# Shaping a minibinder for a Bacillaceae DNA-packaging protein

The target is a DNA-packaging protein from Bacillaceae, or possibly one domain of it.

Target sequence: MQVKEIKEYLRIEHDEDDSYLEMLVVRAKMYIRNGVGKLDDDNELFKMAITVLVGHWYDNRELSRIGNNSYSIPHSFEAIIQQLRYCYVGVDAE

Its binding site is mostly helical, and the binder is an 84-residue miniprotein of helices and strands.

Starting binder sequence: SPALIIFVKPPPGASEEDLLRLARRMRRSIRRLARRGLSAREIARRIERRFNVLAAVNLEEYARLRRRVKGKGYIFILIPIEPN

In silico complex, binder last:
């Protein structure tokens, strides 16, 4: 997935954070691959997961400076991995 | 739509185990409704009412809900509608 596509979904209309968003996309893909055992860029569920993870980290960059959201980030990531494993088991093995 | 994106405001002190249990309860309900042939929209509406949560059926709805809940202590859970 390209940063332009992510920005369209997240409704980000400036270019100031493009390098950060690129890093977040790489991070999201790595976390999904490591946790699920595969990454399928053409699968809509994987596209949704990447976009939602990037959006979460992008939003929480601002809030983490306040220190109030520490418990939500680890739990959300593990929950996403567990749900994607349901998809992996229910999708054709590759 | 292959999944619902569900926003939950956890009660103070909710454990990781509590949140996983809630996700499993919602997952079972979503599967049951999908087997009955309900659309993603109908499933989302029933999940919202039953579990007092906000649900998006696609990324456009996710983006709108994300803006509504930003900074209000919501977490999100991605739950597939179909096994494949």
């Amino acid at each position: 997935m390209q940063v332009k596509e992510i920005k369209e979904y997240l409704r980000i209309e400036h270019d100031e954070d493009d390098s950060y968003l690129e890093m977040l996309v790489v991070r999201a893909k790595m976390y999904i691959r490591n946790g699920v055992g595969k990454l399928d860029d053409d699968n809509e569920l994987f596209k949704m997961a990447i976009t939602v993870l990037v959006g979460h980290w992008y939003d929480n960059r601002e809030l983490s400076r306040i220190g109030n959201n520490s418990y939500s980030i680890p739990h959300s990531f593990e929950a996403i991995i567990q749900q994607l494993r349901y998809c992996y088991v229910g999708v054709d093995a590759e | 739509s292959p999944a619902l994106i569900i926003f939950v405001k956890p009660p103070p002190g909710a454990s990781e185990e509590d949140l996983l249990r809630l996700a499993r309860r919602m997952r079972r309900s979503i599967r049951r409704l999908a087997r009955r042939g309900l659309s993603a929209r109908e499933i989302a509406r029933r999940i919202e009412r039953r579990f007092n949560v906000l649900a998006a059926v696609n990324l456009e709805e996710y983006a709108r809900l994300r803006r509504r809940v930003k900074g209000k202590g919501y977490i999100f859970i991605l739950i597939p509608i179909e096994p494949n």

The target's site includes nonpolar Leu45, Met48, Ala49, Val52 and Ile80, along with Tyr9, Arg11, Asp59 and a helical stretch from His75 to Cys87. Each variant is made from, and compared with, the template, meaning the best design so far. All structures here are models, and the effects on binding are estimates that no experiment has tested.

## The binder's strands and loops

Q: Does Ala3Leu together with Pro83His bring a gain in affinity?

A: No, predicted affinity is about the same, and the template stays. On the first strand, Leu3 keeps alanine's contact with target Met48 and adds target Leu45. Neither residue at binder position 83 makes a lasting contact. The binder shifts, so its Leu78 reaches target Val52 while its Arg66 loses a hydrogen bond to the backbone of target Leu10. These changes may cancel.

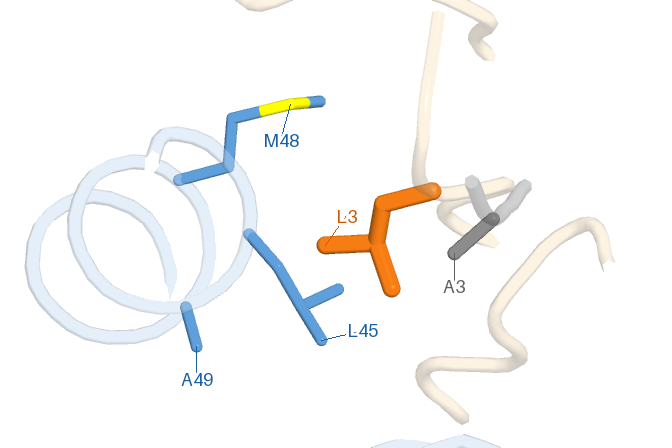
Ala3Leu is shown with the old side chain gray, the new one orange and target Leu45, Met48 and Ala49 blue. Dashes in these pictures mark polar contacts in a single prediction; the discussion ignores those that don't recur across predictions.

Q: Might the Leu78Val variant be expected to bind the target more poorly?

A: Yes, poorer binding is expected, so leucine stays. Leu78, on the third strand, rests against target Ala49, whereas the valine variant cannot be placed reliably. Valine is also nonpolar but probably reaches less well into this hydrophobic patch.

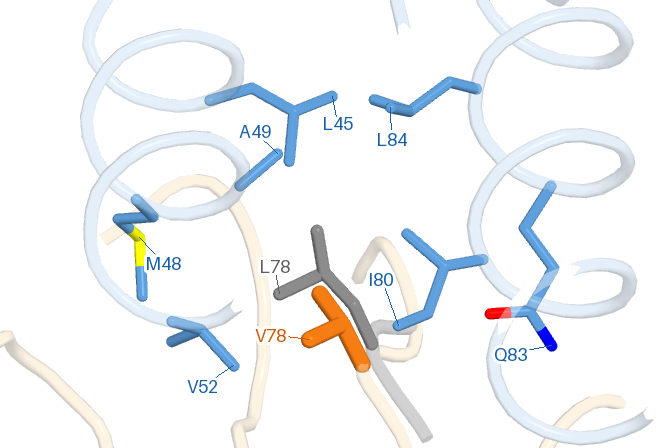
Leu78Val is shown with target Leu45, Met48, Ala49 and Ile80.

Q: Which direction does binding move with Lys70Thr and Ile79Tyr?

A: Nowhere; predicted binding stays flat, and neither is kept. In a binder loop, Thr70 touches target Asp59 as lysine does and adds a hydrogen bond to it. On the third strand, Tyr79 only grazes target Gln83, like the isoleucine it replaces.

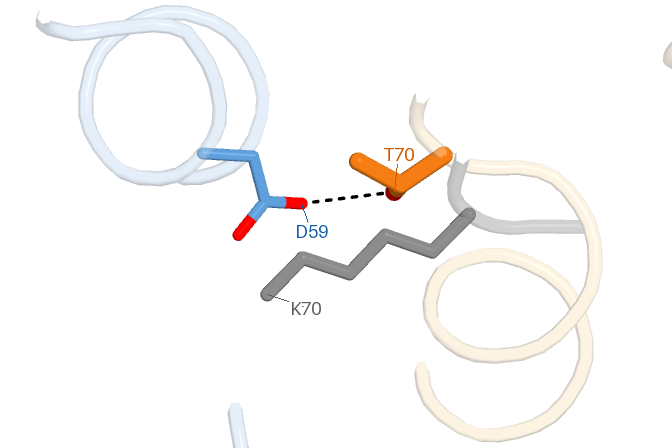
Lys70Thr is shown beside target Asp59.

Q: Does Lys70Gln render the binder less effective?

A: No, it should be about equally effective, and the template stands. Glutamine retains the contact with target Asp59, suggesting that a positive charge is dispensable here. Binder Pro10 and the Gly13 backbone also engage target Tyr71, without evident benefit.

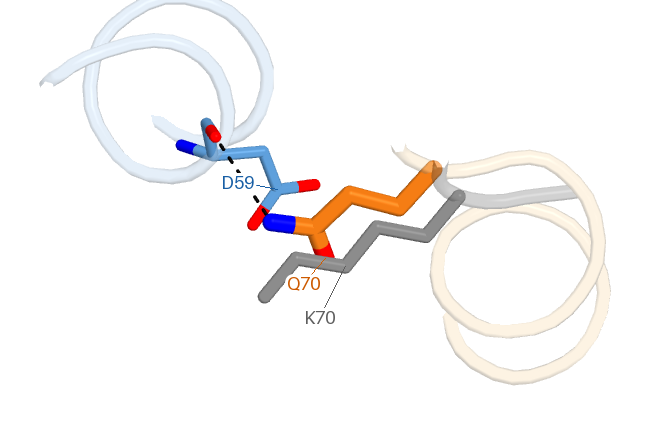
Lys70Gln is shown beside target Asp59.

## The binder's third helix

Q: Is Ala63Gly a gain-of-affinity mutation?

A: Yes, predicted affinity improves, and Gly63 enters the template. Both residues merely brush target Tyr9 and Arg11, so the contacts do not explain the gain. Glycine usually destabilizes a helix, but losing the methyl group may let this one settle better against the target.

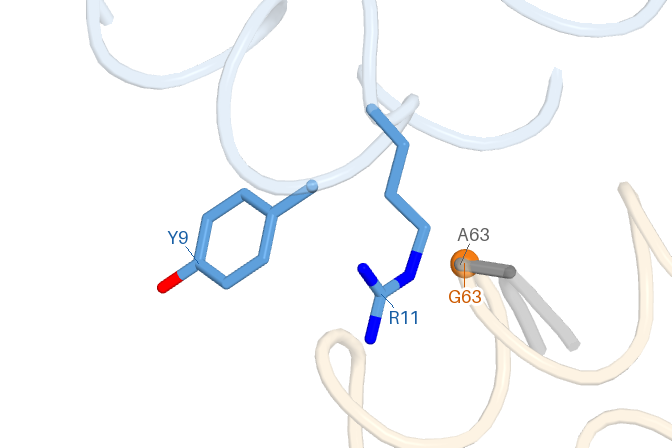
Ala63Gly is shown with target Tyr9 and Arg11.

Q: Might Arg31Met with Gly63Leu be expected to bind more poorly?

A: Yes, far poorer binding is expected, and both are dropped. No dependable binding arrangement emerges. In the template, Arg31 on the first helix has no regular target partner, while Gly63 lies near target Tyr9 and Arg11. Crowding by leucine is plausible, though the pair does not isolate it.

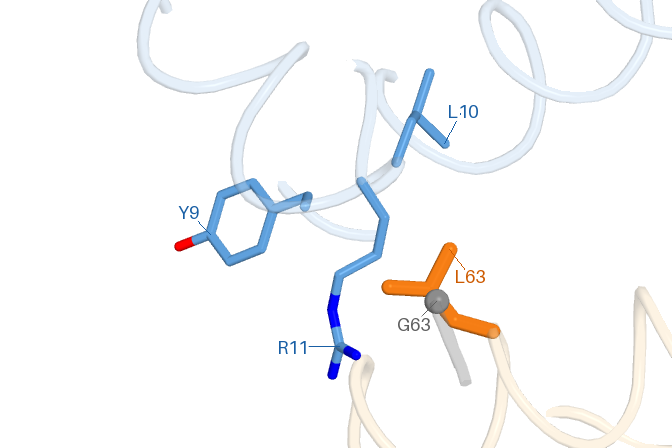
Gly63Leu is shown with target Tyr9, Leu10 and Arg11.

Q: Which direction does binding move with Ala3Leu and Leu59Arg?

A: Sharply downward in the prediction, so the template stays. Its Ala3 touches target Met48, and its Leu59 lies against target Tyr9, Met48 and Thr51; the variant's placement is uncertain. Since Ala3Leu is tolerated in the earlier pair, suspicion falls on bringing a charged arginine onto this largely nonpolar surface.

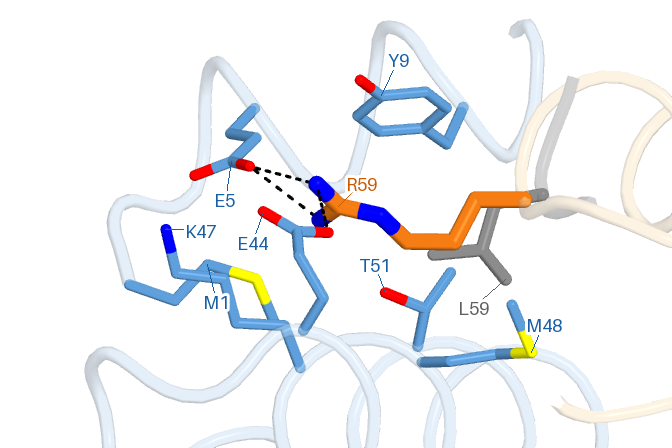
Leu59Arg is shown with target Tyr9, Lys47, Met48 and Thr51.

Q: Does Arg67Leu render the binder less effective?

A: Yes, it is predicted to be far less effective, and this template keeps arginine. Despite their like charges, binder Arg67 lies against target Arg11 and hydrogen-bonds to its backbone. The leucine variant has no convincing docked position, perhaps because this particular template relies on that bond.

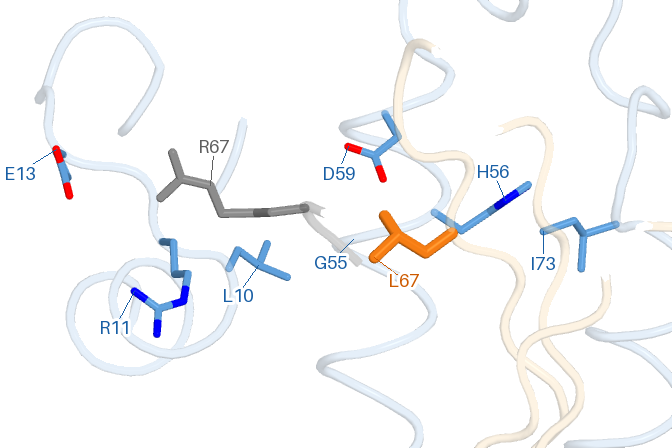
Arg67Leu is overlaid on the template's pose, with target Leu10, Arg11 and Asp59.

## Across the binder's helices and third strand

Q: Do Arg27Met and Ile79Ser together bring a gain in affinity?

A: No, they greatly reduce predicted affinity and are left out. In the template, Arg27 on the first helix skims target Gln83 and Tyr86, and Ile79 skims that same glutamine. The variant cannot be positioned with confidence. Such light contacts do not explain the loss, and neither mutation can be singled out.

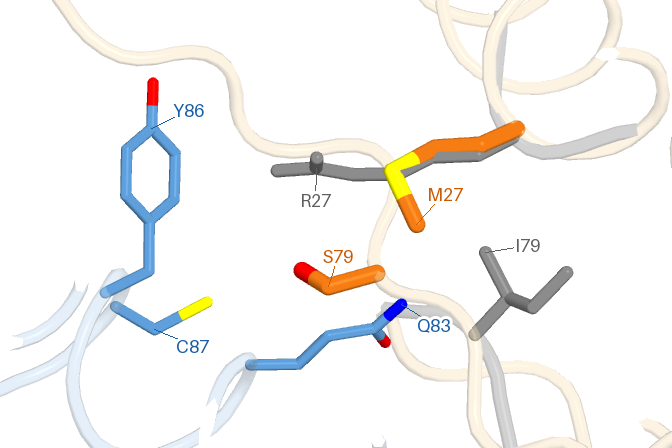
Arg27Met and Ile79Ser are overlaid on the template's pose, with target Gln83, Tyr86 and Cys87.

Q: Might Leu59Ser with Asn84Tyr be expected to bind more poorly?

A: No; predicted binding is similar, and the template is unchanged. The smaller Ser59 keeps target Tyr9 and Thr51 but loses Met48. At the binder's tail, Tyr84 trades asparagine's contact with target Tyr86 for a faint one with Cys87. New contacts from binder Tyr62 to target Thr51 and binder Pro80 to target Leu45 may compensate, although binder Glu16 now nears the like-charged target Glu78.

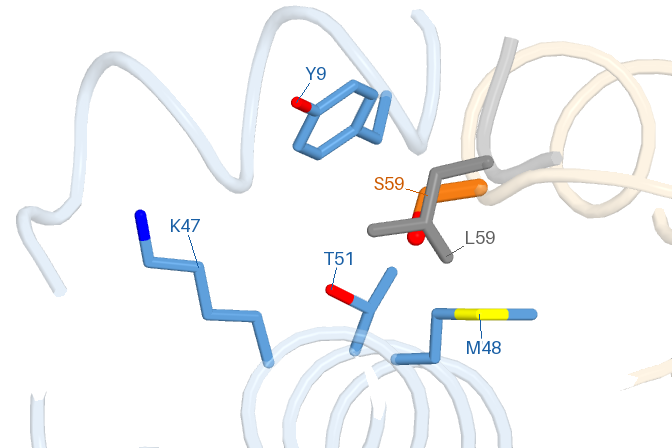
Leu59Ser is shown with target Tyr9, Met48 and Thr51.

Q: Which direction does binding move with Ile79His?

A: Steeply downward, as modeled, so isoleucine stays. The variant has no reliable placement, which the slight contact between Ile79 and target Gln83 does not explain. With tyrosine tolerated in one pair and serine present in a poor one, this position may need hydrophobic bulk to support the strand.

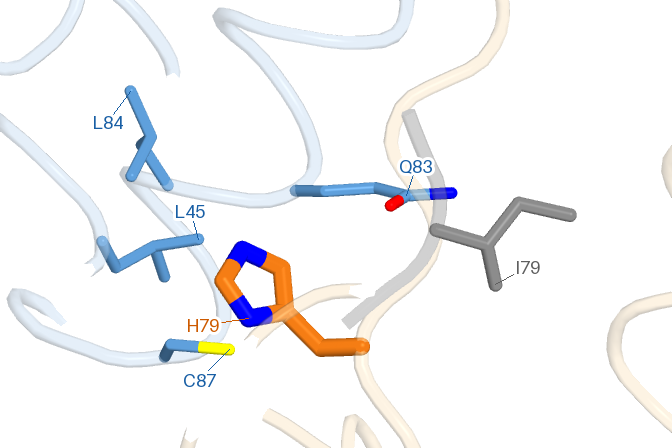
Ile79His is overlaid on the template's pose, with target Leu45, Gln83 and Cys87.

Q: Do Glu60Gln and Phe76Pro render the binder less effective?

A: No, it is predicted to be more effective, and both join the template. On the third helix, neutral Gln60 settles against target Tyr9, which glutamate hardly reaches. On the third strand, compact Pro76 keeps phenylalanine's contacts with target Val52 and His56. Binder Tyr62 gains target Thr51, while binder Arg67 loses its bond to the backbone of target Arg11. The fit may be closer, but neither mutation alone can be credited.

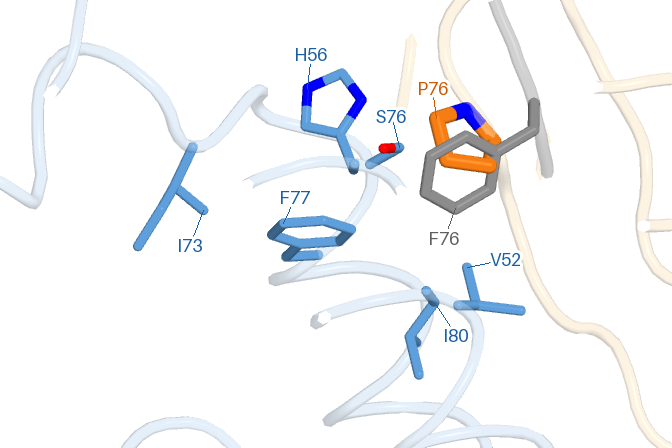
Phe76Pro is shown with target Val52, His56 and Ile80.

Q: Does Ala14Ile together with Arg67Leu bring a gain in affinity?

A: Yes, predicted affinity improves, and both are carried forward. In a binder loop, Ile14 lightly meets target Tyr71, where alanine has no consistent contact. Leu67 still lies against target Arg11, without the repulsion between two arginines. This template already lacks the backbone hydrogen bond from Arg67, which may explain why leucine is now acceptable, though Ala14Ile could also contribute.

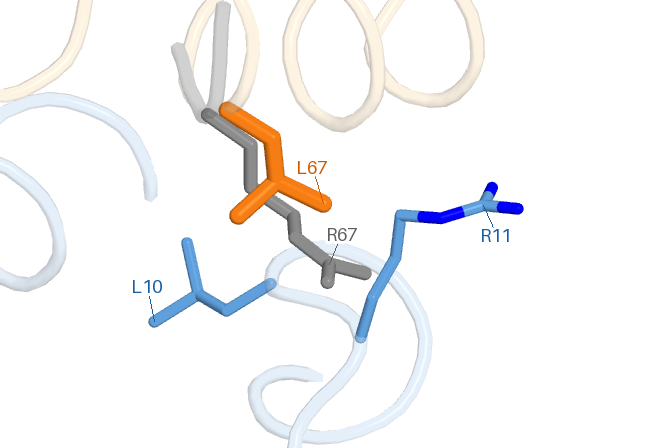
Arg67Leu is shown with target Leu10 and Arg11.

## The binder's first helix and the target's nonpolar patch

Q: Might Ser15Thr with Leu20Glu be expected to bind more poorly?

A: Yes, much poorer binding is expected, and neither is retained. Leu20, on the first helix, sits against target Glu78 and Ala79, while the binder's loop residue Ser15 has no stable partner. The variant docks differently, with Thr15 just reaching target Met23 and Glu20 just reaching target Arg27. A likely cause, though not isolated, is replacing a nonpolar contact with a negative charge beside target Glu78.

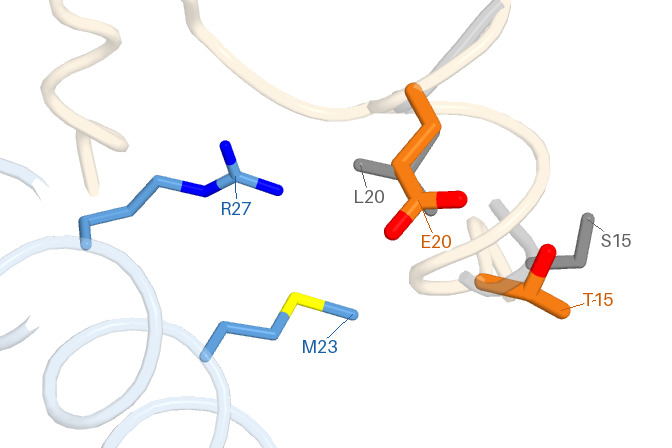
Leu20Glu and Ser15Thr are shown with target Met23 and Arg27, the template overlaid on the variant's pose.

Q: Which direction does binding move with Leu59Met?

A: Nowhere; computed binding stays level, and leucine remains. Methionine meets the same target residues, Tyr9, Met48 and Thr51, as suits a nonpolar side chain of similar size.

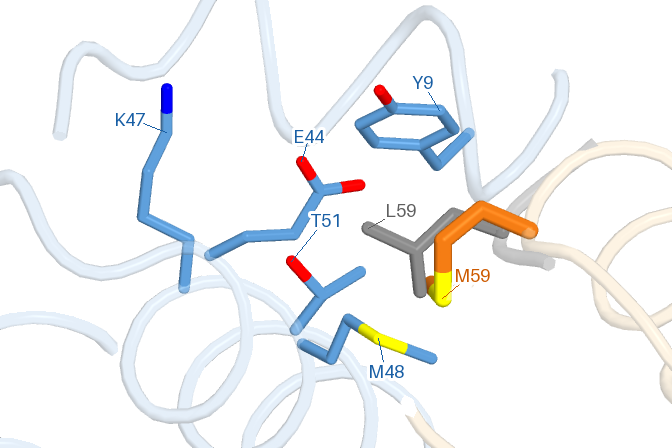
Leu59Met is shown with target Tyr9, Met48 and Thr51.

Q: Do Glu16Ser and Arg27Met render the binder less effective?

A: No, it is modeled as about equally effective, and the template stays. On the first helix, Ser16 still touches target His75 but lacks glutamate's hydrogen bond. Met27 keeps target Tyr86 but gives up arginine's contact and hydrogen bond with target Gln83. Both bonds appear dispensable, which hints that Ile79Ser drives the earlier loss with Arg27Met, albeit in another template.

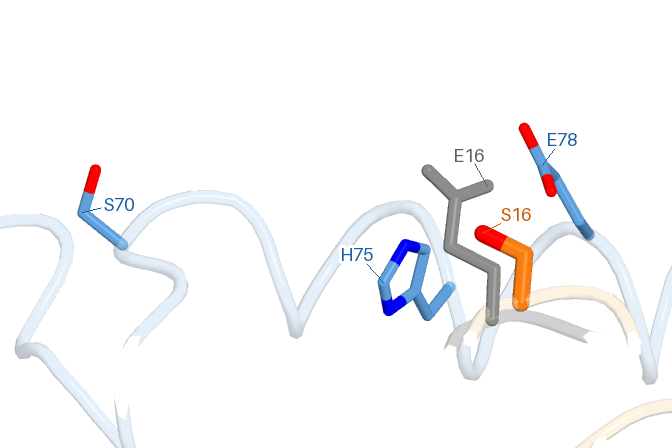
Glu16Ser is shown with target Ser70, His75 and Glu78.

Q: Do Ser15Glu and Leu78Ser together bring a gain in affinity?

A: No, predicted affinity falls greatly, and both are set aside. Binder position 15 has no persistent contact either way. Leu78 nestles among target Leu45, Met48, Ala49 and Ile80, whereas Ser78 scarcely reaches even the last of these. The small polar side chain probably leaves the patch uncovered.

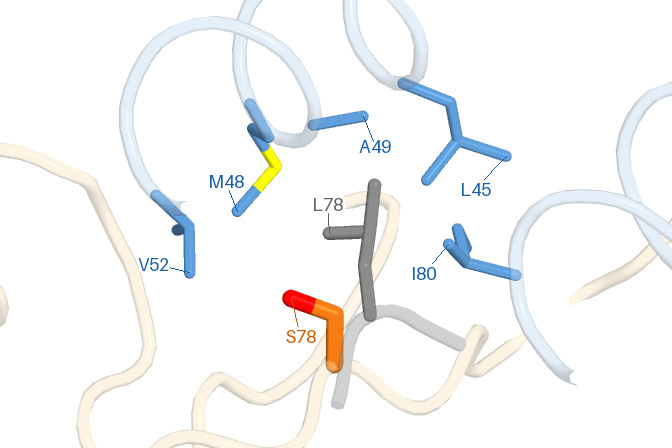
Leu78Ser is shown with target Leu45, Met48, Ala49 and Ile80.

Q: Might the Leu19Ser variant be expected to bind more poorly?

A: No; similar binding is expected, and leucine stays. On the first helix, Ser19 preserves leucine's contact with target His75 and adds a hydrogen bond. Histidine offers both a ring face and polar nitrogens, which may let it accept either partner.

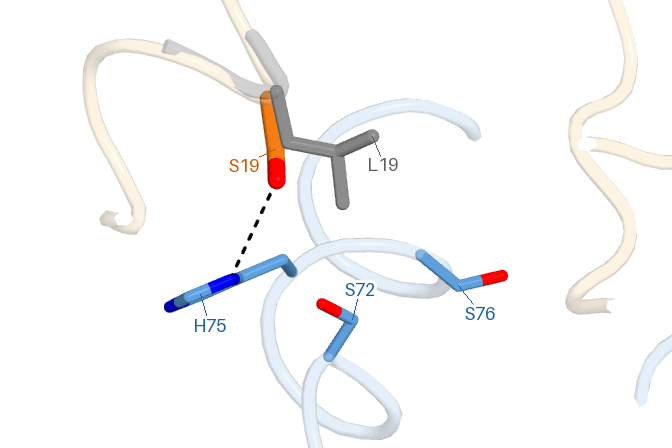
Leu19Ser is shown with target Ser72, His75 and Ser76.

Q: Which direction does binding move with Leu78Phe?

A: Downward in the prediction, so the template keeps leucine. Phenylalanine touches the same target residues, Leu45, Met48, Ala49 and Ile80, but binder Arg27 loses its hydrogen bond to target Gln83. Since that bond seems expendable, an awkward fit of the larger, rigid ring is the likelier reason.

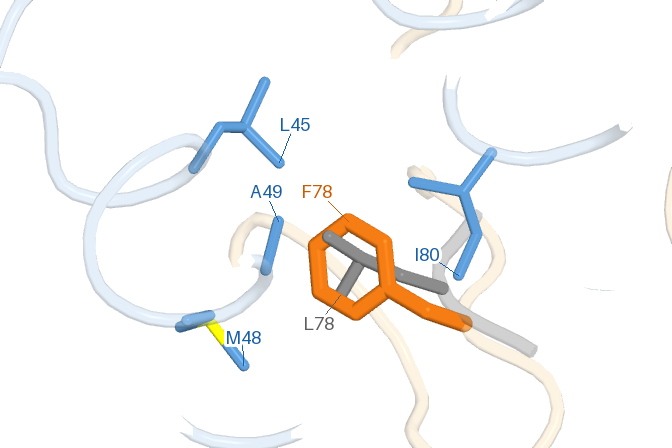
Leu78Phe is shown with target Leu45, Met48, Ala49 and Ile80.

## The whole interface

The best design carries Ala14Ile, Glu60Gln, Ala63Gly, Arg67Leu and Phe76Pro. It is predicted to bind far better than the starting design, and its interface is modeled with confidence.

Final binder sequence: SPALIIFVKPPPGISEEDLLRLARRMRRSIRRLARRGLSAREIARRIERRFNVLAAVNLQEYGRLRLRVKGKGYIPILIPIEPN

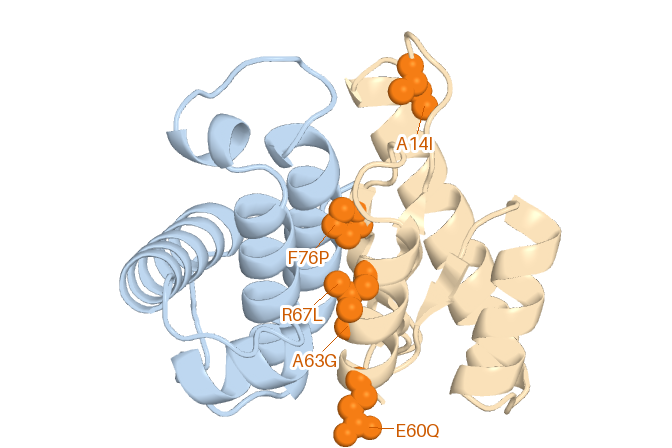
The final complex is shown with the target pale blue, the binder pale orange and side chains that differ from the start as orange spheres.

The predictions favor nonpolar cover for the target's hydrophobic patch, supplied by binder Pro2, Ala3, Ile5, Leu59, Tyr62, Pro76, Leu78 and Pro80. Position 78 shows the clearest preference: leucine does better than smaller valine or larger phenylalanine, and the pair containing serine does far worse. Next to it, position 79 seems to need hydrophobic bulk, and histidine is best avoided. Proline at 76 is favored together with glutamine at 60.

Facing target Tyr9 and Arg11, the models favor glycine at binder position 63. Position 59 accepts leucine, methionine or, in a pair, serine. Leucine at 67 is favored only in context, alongside Ile14 in a template carrying Gln60 and Pro76.

Along the target's His75 to Cys87 stretch, the predictions support keeping binder Leu20, while positions 16, 19 and 27 appear more forgiving. So does position 70, which joins binder Arg66 in salt bridges to target Asp59. Extra hydrogen bonds at 19 or 70 bring no evident gain. On the evidence of paired mutations, the predictions argue against bulk at 63, arginine at 59 and a negative charge at 20.